# Antibody Fv variants against a RelE/ParE family toxin

The target was a bacterial type II toxin-antitoxin system RelE/ParE family toxin.

Target sequence: MSYQVLVGHEAEKTIVKLDRTTAGRIRDQIRKIAANPFDPRISNQLKMTPEKRYSRVGDWRIVYEVNEIQKVIDVSAVQHRSRVYKELKK

Starting Fv, numbered sequentially along each chain: VH: QVQLVQSGAEVKKPGSSVKVSCKASGYTSSSTSVHWVRQAPGQGLEWMGEILPSSGDTDYNQRFKGRVTITADESTSTAYMELSSLRSEDTAVYYCARHDLSGDSYIAIWGQGTLVTVSS VL: DIVMTQTPLSLSVTPGQPASISCRSSQSDDEFPDDNELHWYLQKPGQSPQLLIYEVSNRASGVPDRFSGSGSGTDFTLKISRVEAEDVGVYYCMQELGDTFTFGQGTKLEIK

Structure prediction before any mutation:
Amino acid sequence: MSYQVLVGHEAEKTIVKLDRTTAGRIRDQIRKIAANPFDPRISNQLKMTPEKRYSRVGDWRIVYEVNEIQKVIDVSAVQHRSRVYKELKK
Amino acid sequence: QVQLVQSGAEVKKPGSSVKVSCKASGYTSSSTSVHWVRQAPGQGLEWMGEILPSSGDTDYNQRFKGRVTITADESTSTAYMELSSLRSEDTAVYYCARHDLSGDSYIAIWGQGTLVTVSS
Amino acid sequence: DIVMTQTPLSLSVTPGQPASISCRSSQSDDEFPDDNELHWYLQKPGQSPQLLIYEVSNRASGVPDRFSGSGSGTDFTLKISRVEAEDVGVYYCMQELGDTFTFGQGTKLEIK
């Protein structure tokens, strides 16, 4: 059973501004995360915020948290790799 | 399917500037970075910086800070790298490169290179 | 600052024999986890660089299966199981970490 995915407001704003191909790839990756949010082929745990995980699509990173009780995935950021460090340090 | 075509070779004097262009043919994405990498004769590859065309955001190698400016024009699918205050040590082949959207994600598509010769 | 150190810097190989190239990343002060952002490029004589291996061990499209990559942490290896004449060139590792990209010095592979 897949998880329900909630894409945060800022993450959604980013996705809609991307070209169609890149946005499609990111949404496809979110579906893979929903099917298995801990799959080691697509998911990495963040060192400084270990409750968060991320997945890569080209230059882009999908930052999310998994609520195992509610079976919910909160996608808090979709950001270019060069900016992901700055957002996570806040 | 994407090809990167760069402007032609240039000969420059010390103290001047050079601007190299990189045009994508078949390009449809502004959401992948364009990178600039140089290679001095007989030397290795050196990353200079990148631009994300959709936002205009840039990142630069600190070794070039203040001398390199990278820009992009989405309407022409063209990125530019300008290097100022040229020295003889800046003689190199300058490459543009970008990610491949087909699934090979990391600087897979390279331009043909542009030789810039700096000599008095 | 990331320094990528390749060994050897030059390699002379009899055709049909294996070759191995090492890449070591300096310890990063990076507070983010190691995430397999290590790639290998080949620059054949007179050509632009071409991607061989991405994310440590994945072959790029069209790359023969005699090329393989491995490693973790700070130590990475490119192996060629049987060197052929077309493999001549300079091999570079490259690590991307956040907003920076760093190439190794290169390893020149020649046929003996």

All structures and binding outcomes described here were computed, not measured.

## L:F101H

The L:F101H mutant showed reduced predicted binding. In CDR-L3, L:Phe101 had rested against Arg81 (L: and H: mark the light and heavy chains, and unprefixed residues are the target's). The mutant could not be placed reliably, but a smaller, more polar ring plausibly made a poorer surface for the arginine. The starting Fv remained the template.

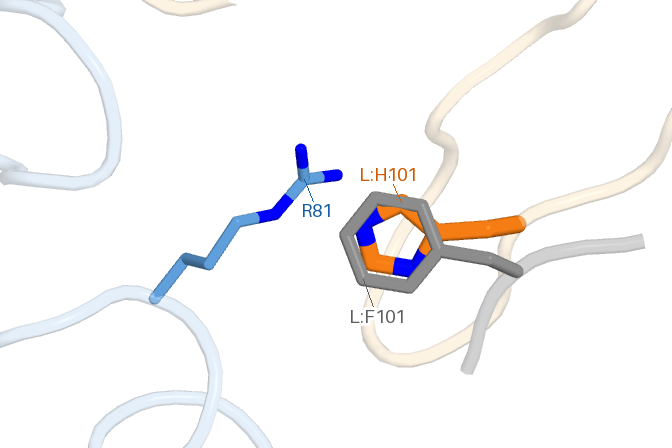
L:F101H beside target Arg81, with the old side chain gray, the new one orange and the target blue. Throughout, dashed lines are the polar contacts of just the one model drawn; the discussion ignores those that don't recur across predictions.

## H:S33K and L:F101V

Together, H:S33K and L:F101V appeared to compromise modelled binding. In CDR-H1, H:Ser33 had hydrogen-bonded to His80 and, through its backbone, to Asp59. No dependable pose emerged. Lysine may have crowded that site, or valine may have covered Arg81 less well than phenylalanine.

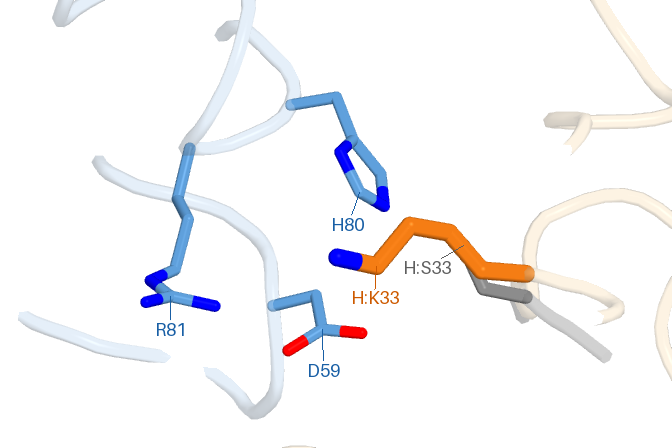
H:S33K with target Asp59, His80 and Arg81.

## H:S30T

With H:S30T, predicted binding stayed where it was. Serine and threonine alike only grazed Asp19 from CDR-H1, so the extra methyl group probably had little to do. Elsewhere, L:Asp34 came against Asn44. The substitution was not kept.

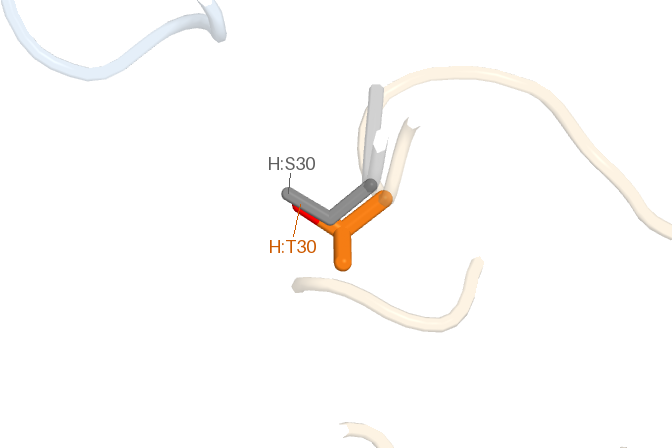
H:S30T, with no target residue near enough to draw.

## L:E31I

According to the prediction, L:E31I made the Fv no better or worse at holding the target. In CDR-L1, L:Glu31 had leaned on Met48, whereas isoleucine lay against Tyr85 and Leu88 and formed a backbone-to-backbone hydrogen bond with Lys47. Contacts also appeared elsewhere, including a hydrogen bond from L:Asp29 to Tyr85. Why these brought no benefit was unclear, and the template stood.

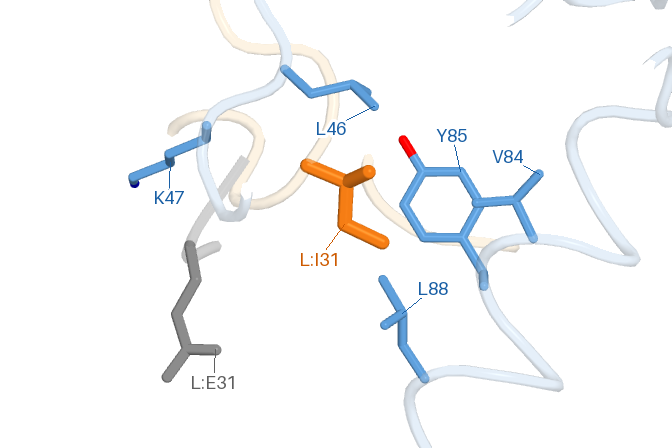
L:E31I near target Lys47, Tyr85 and Leu88, with the old binder superimposed on the new pose.

## H:S31D

The H:S31D mutant bound better in the model and became the template. In CDR-H1, H:Ser31 had touched Thr22 and hydrogen-bonded to both the side chain and backbone of Asp19. Aspartate kept the bond to that backbone, along with its own backbone bond to Trp60, and settled against Leu18 and Trp60.

That fit apparently outweighed the like charge of nearby Asp19. Across the interface, L:Asp35 replaced L:Glu37 in a salt bridge with Arg61, and L:Glu55 lost its bridge to Arg56.

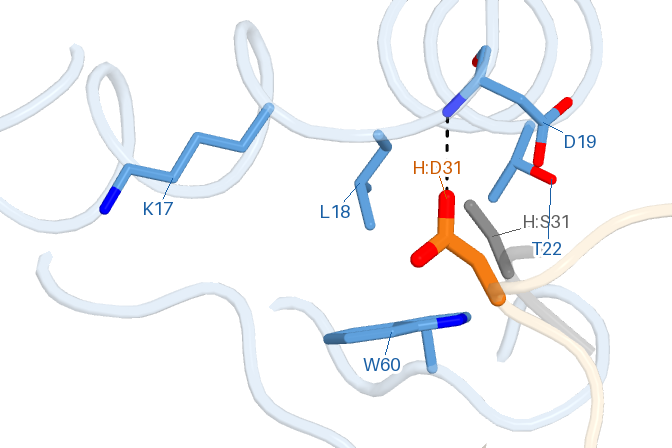
H:S31D among target Leu18, Asp19, Thr22 and Trp60.

## H:L52H and L:E31Y

The mutant carrying H:L52H and L:E31Y was expected to bind far more weakly than the template. In CDR-H2, H:Leu52 had nestled against Trp60 and His80, while L:Glu31 by now only brushed Lys47. I suspected the loss of a nonpolar partner for those rings, but there was no trustworthy pose and neither substitution was tested alone.

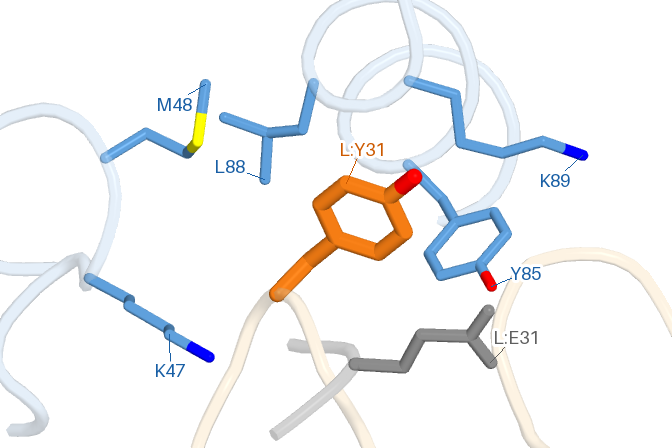
L:E31Y laid onto the earlier design's pose, near target Lys47, Met48 and Tyr85.

## H:S33A

The H:S33A mutant showed reduced predicted binding. Alanine preserved the backbone bond to Asp59 but lacked the hydroxyl that had reached His80, and the backbone of L:Gly98 also let go of Arg81. Small size alone therefore seemed insufficient at this position.

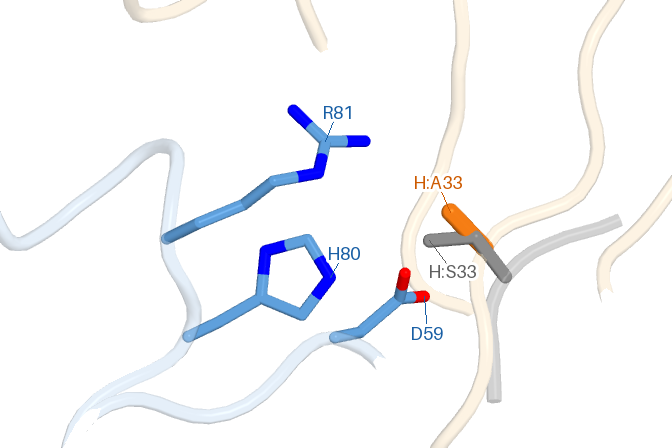
H:S33A with target Asp59, His80 and Arg81.

## H:S105N and L:D30Y

In the calculation, H:S105N with L:D30Y appeared to compromise binding. Neither original residue had engaged the target consistently. The asparagine in CDR-H3 hydrogen-bonded to the Gly58 backbone, and the tyrosine in CDR-L1 skimmed Lys47 while its neighbours gained packing with Met48, Tyr54 and Val84. These contacts did not explain the decline, and the pair was dropped.

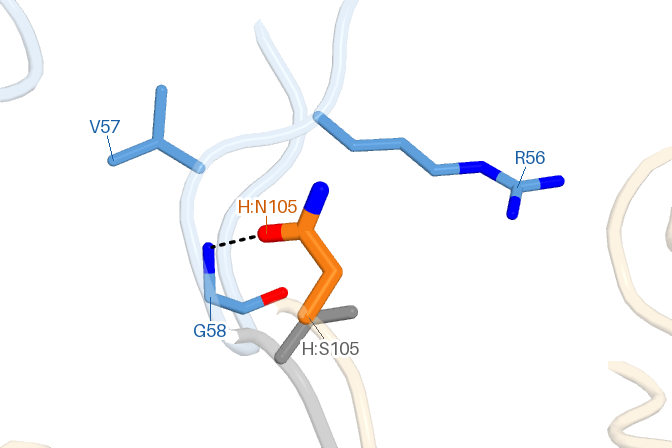
H:S105N beside target Arg56, Val57 and Gly58.

## L:P33D and L:D34W

When it came to L:P33D and L:D34W, computed binding held level. In CDR-L1, L:Pro33 had made no lasting contact and L:Asp34 had offered a backbone bond to Tyr54. The new aspartate lay along Leu46 to Thr49, forming hydrogen bonds, and the tryptophan covered Leu46, Tyr54, Val84, Tyr85 and Leu88.

Meanwhile, L:Asp35 lost its salt bridges to Arg56 and Arg61, although L:Glu55 regained Arg56. Gains and losses may have cancelled, and the template was retained.

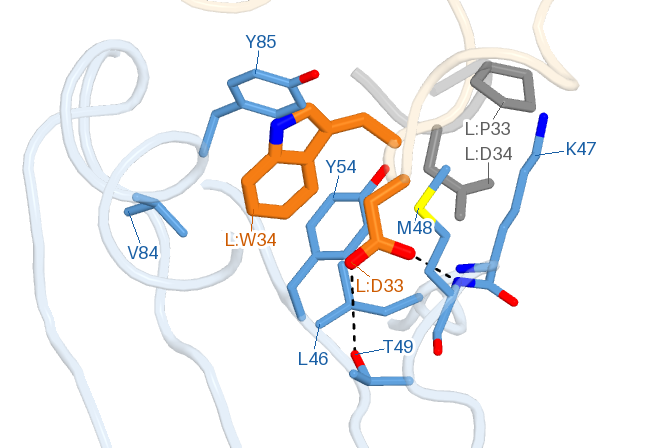
L:P33D and L:D34W with target Leu46 to Thr49, Tyr54, Val84 and Tyr85.

## H:D31K

By the prediction, H:D31K made the Fv far worse at holding the target. Lysine might seem a natural partner for Asp19, yet the mutant found no convincing binding mode. Its long side chain probably could not reproduce the compact fit of aspartate against Leu18 and Trp60.

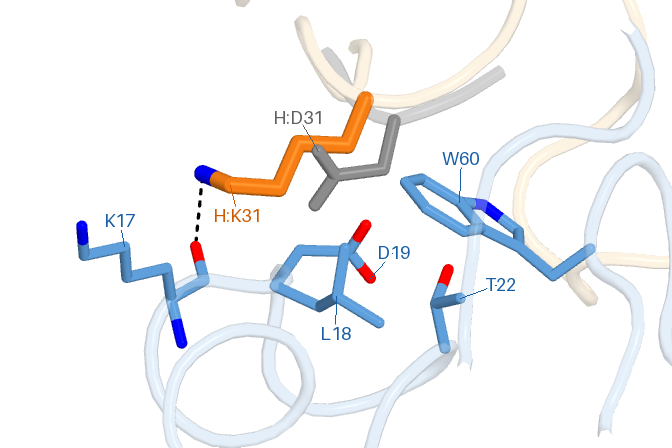
H:D31K among target Lys17, Leu18, Asp19 and Trp60.

## H:L101W and L:D34S

The mutant with H:L101W and L:D34S bound better in the model, and both substitutions were carried forward. In CDR-H3, tryptophan kept the leucine's backbone bond to Arg25 and added packing against Thr22, Arg25, Val57 and Gly58. In CDR-L1, serine sat against Tyr54 in place of the aspartate's backbone bond.

Hydrogen bonds formed from H:Asp59 to Ser82 and from L:Asn36 to Asn44, while L:Asp35 lost its arginine salt bridges. Burial of the broad indole was an attractive explanation, but the serine could equally have contributed.

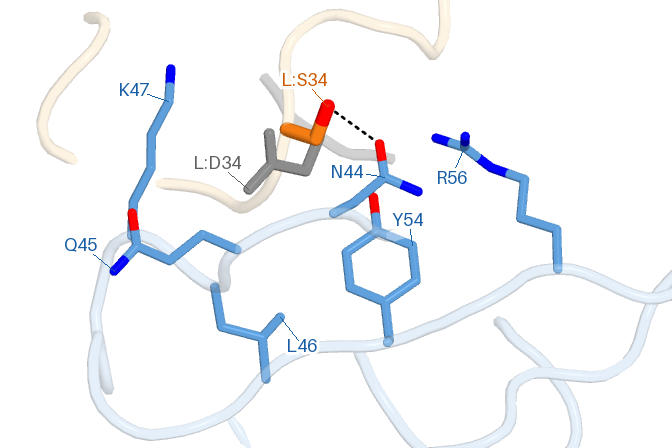
L:D34S near target Asn44, Tyr54 and Arg56.

## L:D99E

The L:D99E mutant was expected to bind more weakly than the new template. In CDR-L3, L:Asp99 had fitted against Ser82, Tyr85 and Lys86. Glutamate exchanged that packing for a salt bridge to Lys86, and H:Asp57 lost its bridge to Arg83. With charge unchanged, the shorter side chain seemed to suit this helix better.

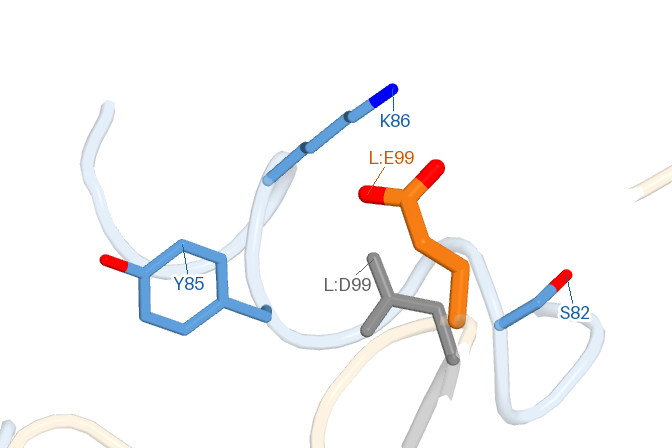
L:D99E with target Ser82, Tyr85 and Lys86.

## L:F32L and L:E37D

The mutant combining L:F32L and L:E37D showed improved predicted binding and became the template. In CDR-L1, L:Phe32 had lain against Tyr85 and Lys89, whereas leucine merely brushed Lys47. Aspartate kept the glutamate's salt bridge to Arg56 but not its hydrogen bond to Tyr54.

Elsewhere, L:Asp29 gained a bridge to Lys47, while H:Asp59 released Ser82 and L:Pro33 left Tyr54. The loop may have settled more favorably, though the contacts alone did not account for the improvement.

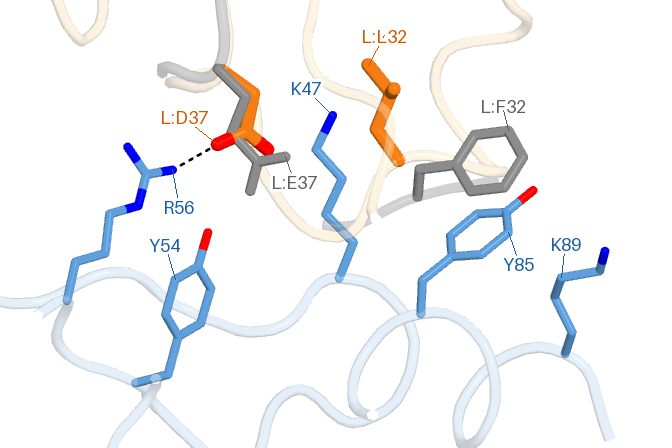
L:F32L and L:E37D with target Lys47, Tyr54, Arg56, Tyr85 and Lys89.

## L:S34R and L:L97F

Pairing L:S34R with L:L97F appeared to compromise modelled binding. In this template, L:Ser34 had hydrogen-bonded to Tyr54 and Arg56. Arginine instead brought positive charge near Lys47, which lost its links to L:Asp29 and L:Pro33.

In CDR-L3, phenylalanine gave up the leucine's glancing contact with Tyr85. Gains elsewhere, including a bridge from L:Glu96 to Arg81, did not compensate. Repulsion was a plausible cause, although the arginine was never tested alone.

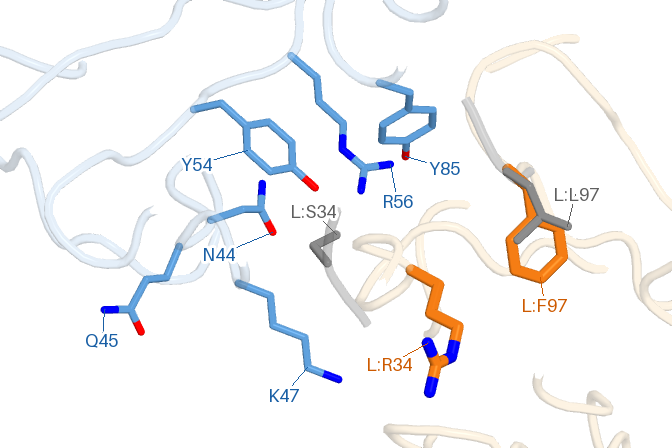
L:S34R and L:L97F with target Lys47, Tyr54, Arg56 and Tyr85.

## H:D31S

With the reversion H:D31S, predicted binding got far worse. Serine hydrogen-bonded to Asp19, touched Thr22 and still engaged Trp60, but lacked the aspartate's contact with Leu18 and its bond to the Asp19 backbone. This again suggested that local fit mattered more than the adjacent negative charge, and aspartate stayed.

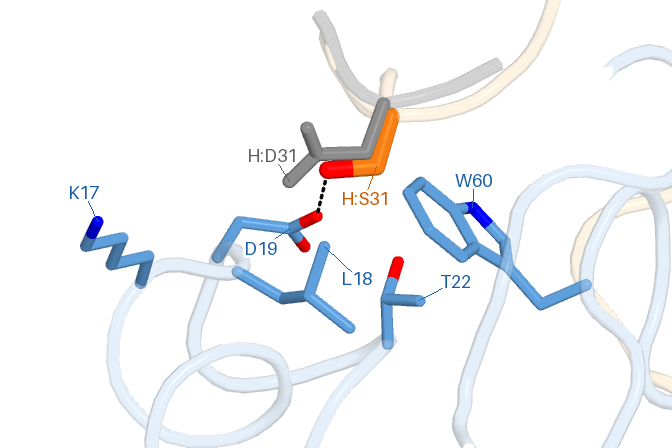
H:D31S among target Leu18, Asp19, Thr22 and Trp60.

## The resulting Fv

The best design carried H:S31D, H:L101W, L:F32L, L:D34S and L:E37D. It was predicted to bind far better than the start, with moderate confidence in the modelled interface.

Final sequence: VH: QVQLVQSGAEVKKPGSSVKVSCKASGYTSSDTSVHWVRQAPGQGLEWMGEILPSSGDTDYNQRFKGRVTITADESTSTAYMELSSLRSEDTAVYYCARHDWSGDSYIAIWGQGTLVTVSS VL: DIVMTQTPLSLSVTPGQPASISCRSSQSDDELPSDNDLHWYLQKPGQSPQLLIYEVSNRASGVPDRFSGSGSGTDFTLKISRVEAEDVGVYYCMQELGDTFTFGQGTKLEIK

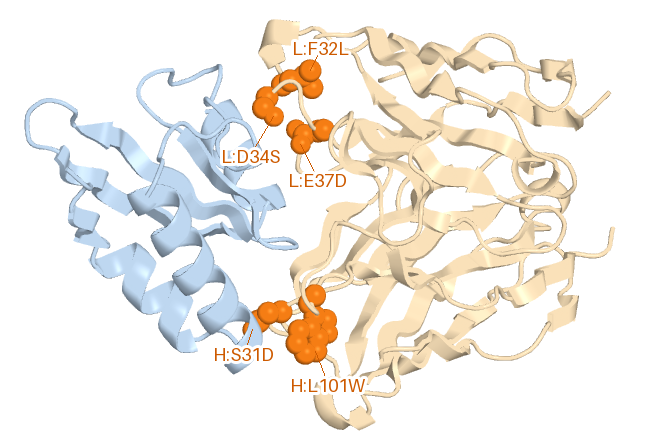
The whole final complex, with the target pale blue, the Fv pale orange and side chains that differ from the start as orange spheres.

## What the predictions favored

On the heavy chain, the clearest preferences were H:Asp31 against Leu18, Asp19 and Trp60, and the small hydroxyl side chain of H:Ser33 at His80. Nonpolar H:Leu52 and aromatic H:Trp101 had support only from paired substitutions, and the tryptophan retained just its backbone bond to Arg25 in the final model.

On the light chain, the predictions favored aromatic L:Phe101 against Arg81 and short, acidic L:Asp99 beside Ser82. Carboxylates met the target's basic residues, with L:Asp29 and L:Asp35 at Lys47, L:Asp37 and L:Glu55 at Arg56, and L:Glu96 at Arg61. Small, polar L:Ser34 fitted beside Tyr54, though tryptophan had been tolerated there in a pair.

The models argued against lysine or serine in place of H:Asp31, removing the H:Ser33 hydroxyl, lengthening L:Asp99 and putting histidine in place of L:Phe101. Every mutant that introduced lysine or arginine also fared worse, and extra contacts alone were a poor guide to predicted binding.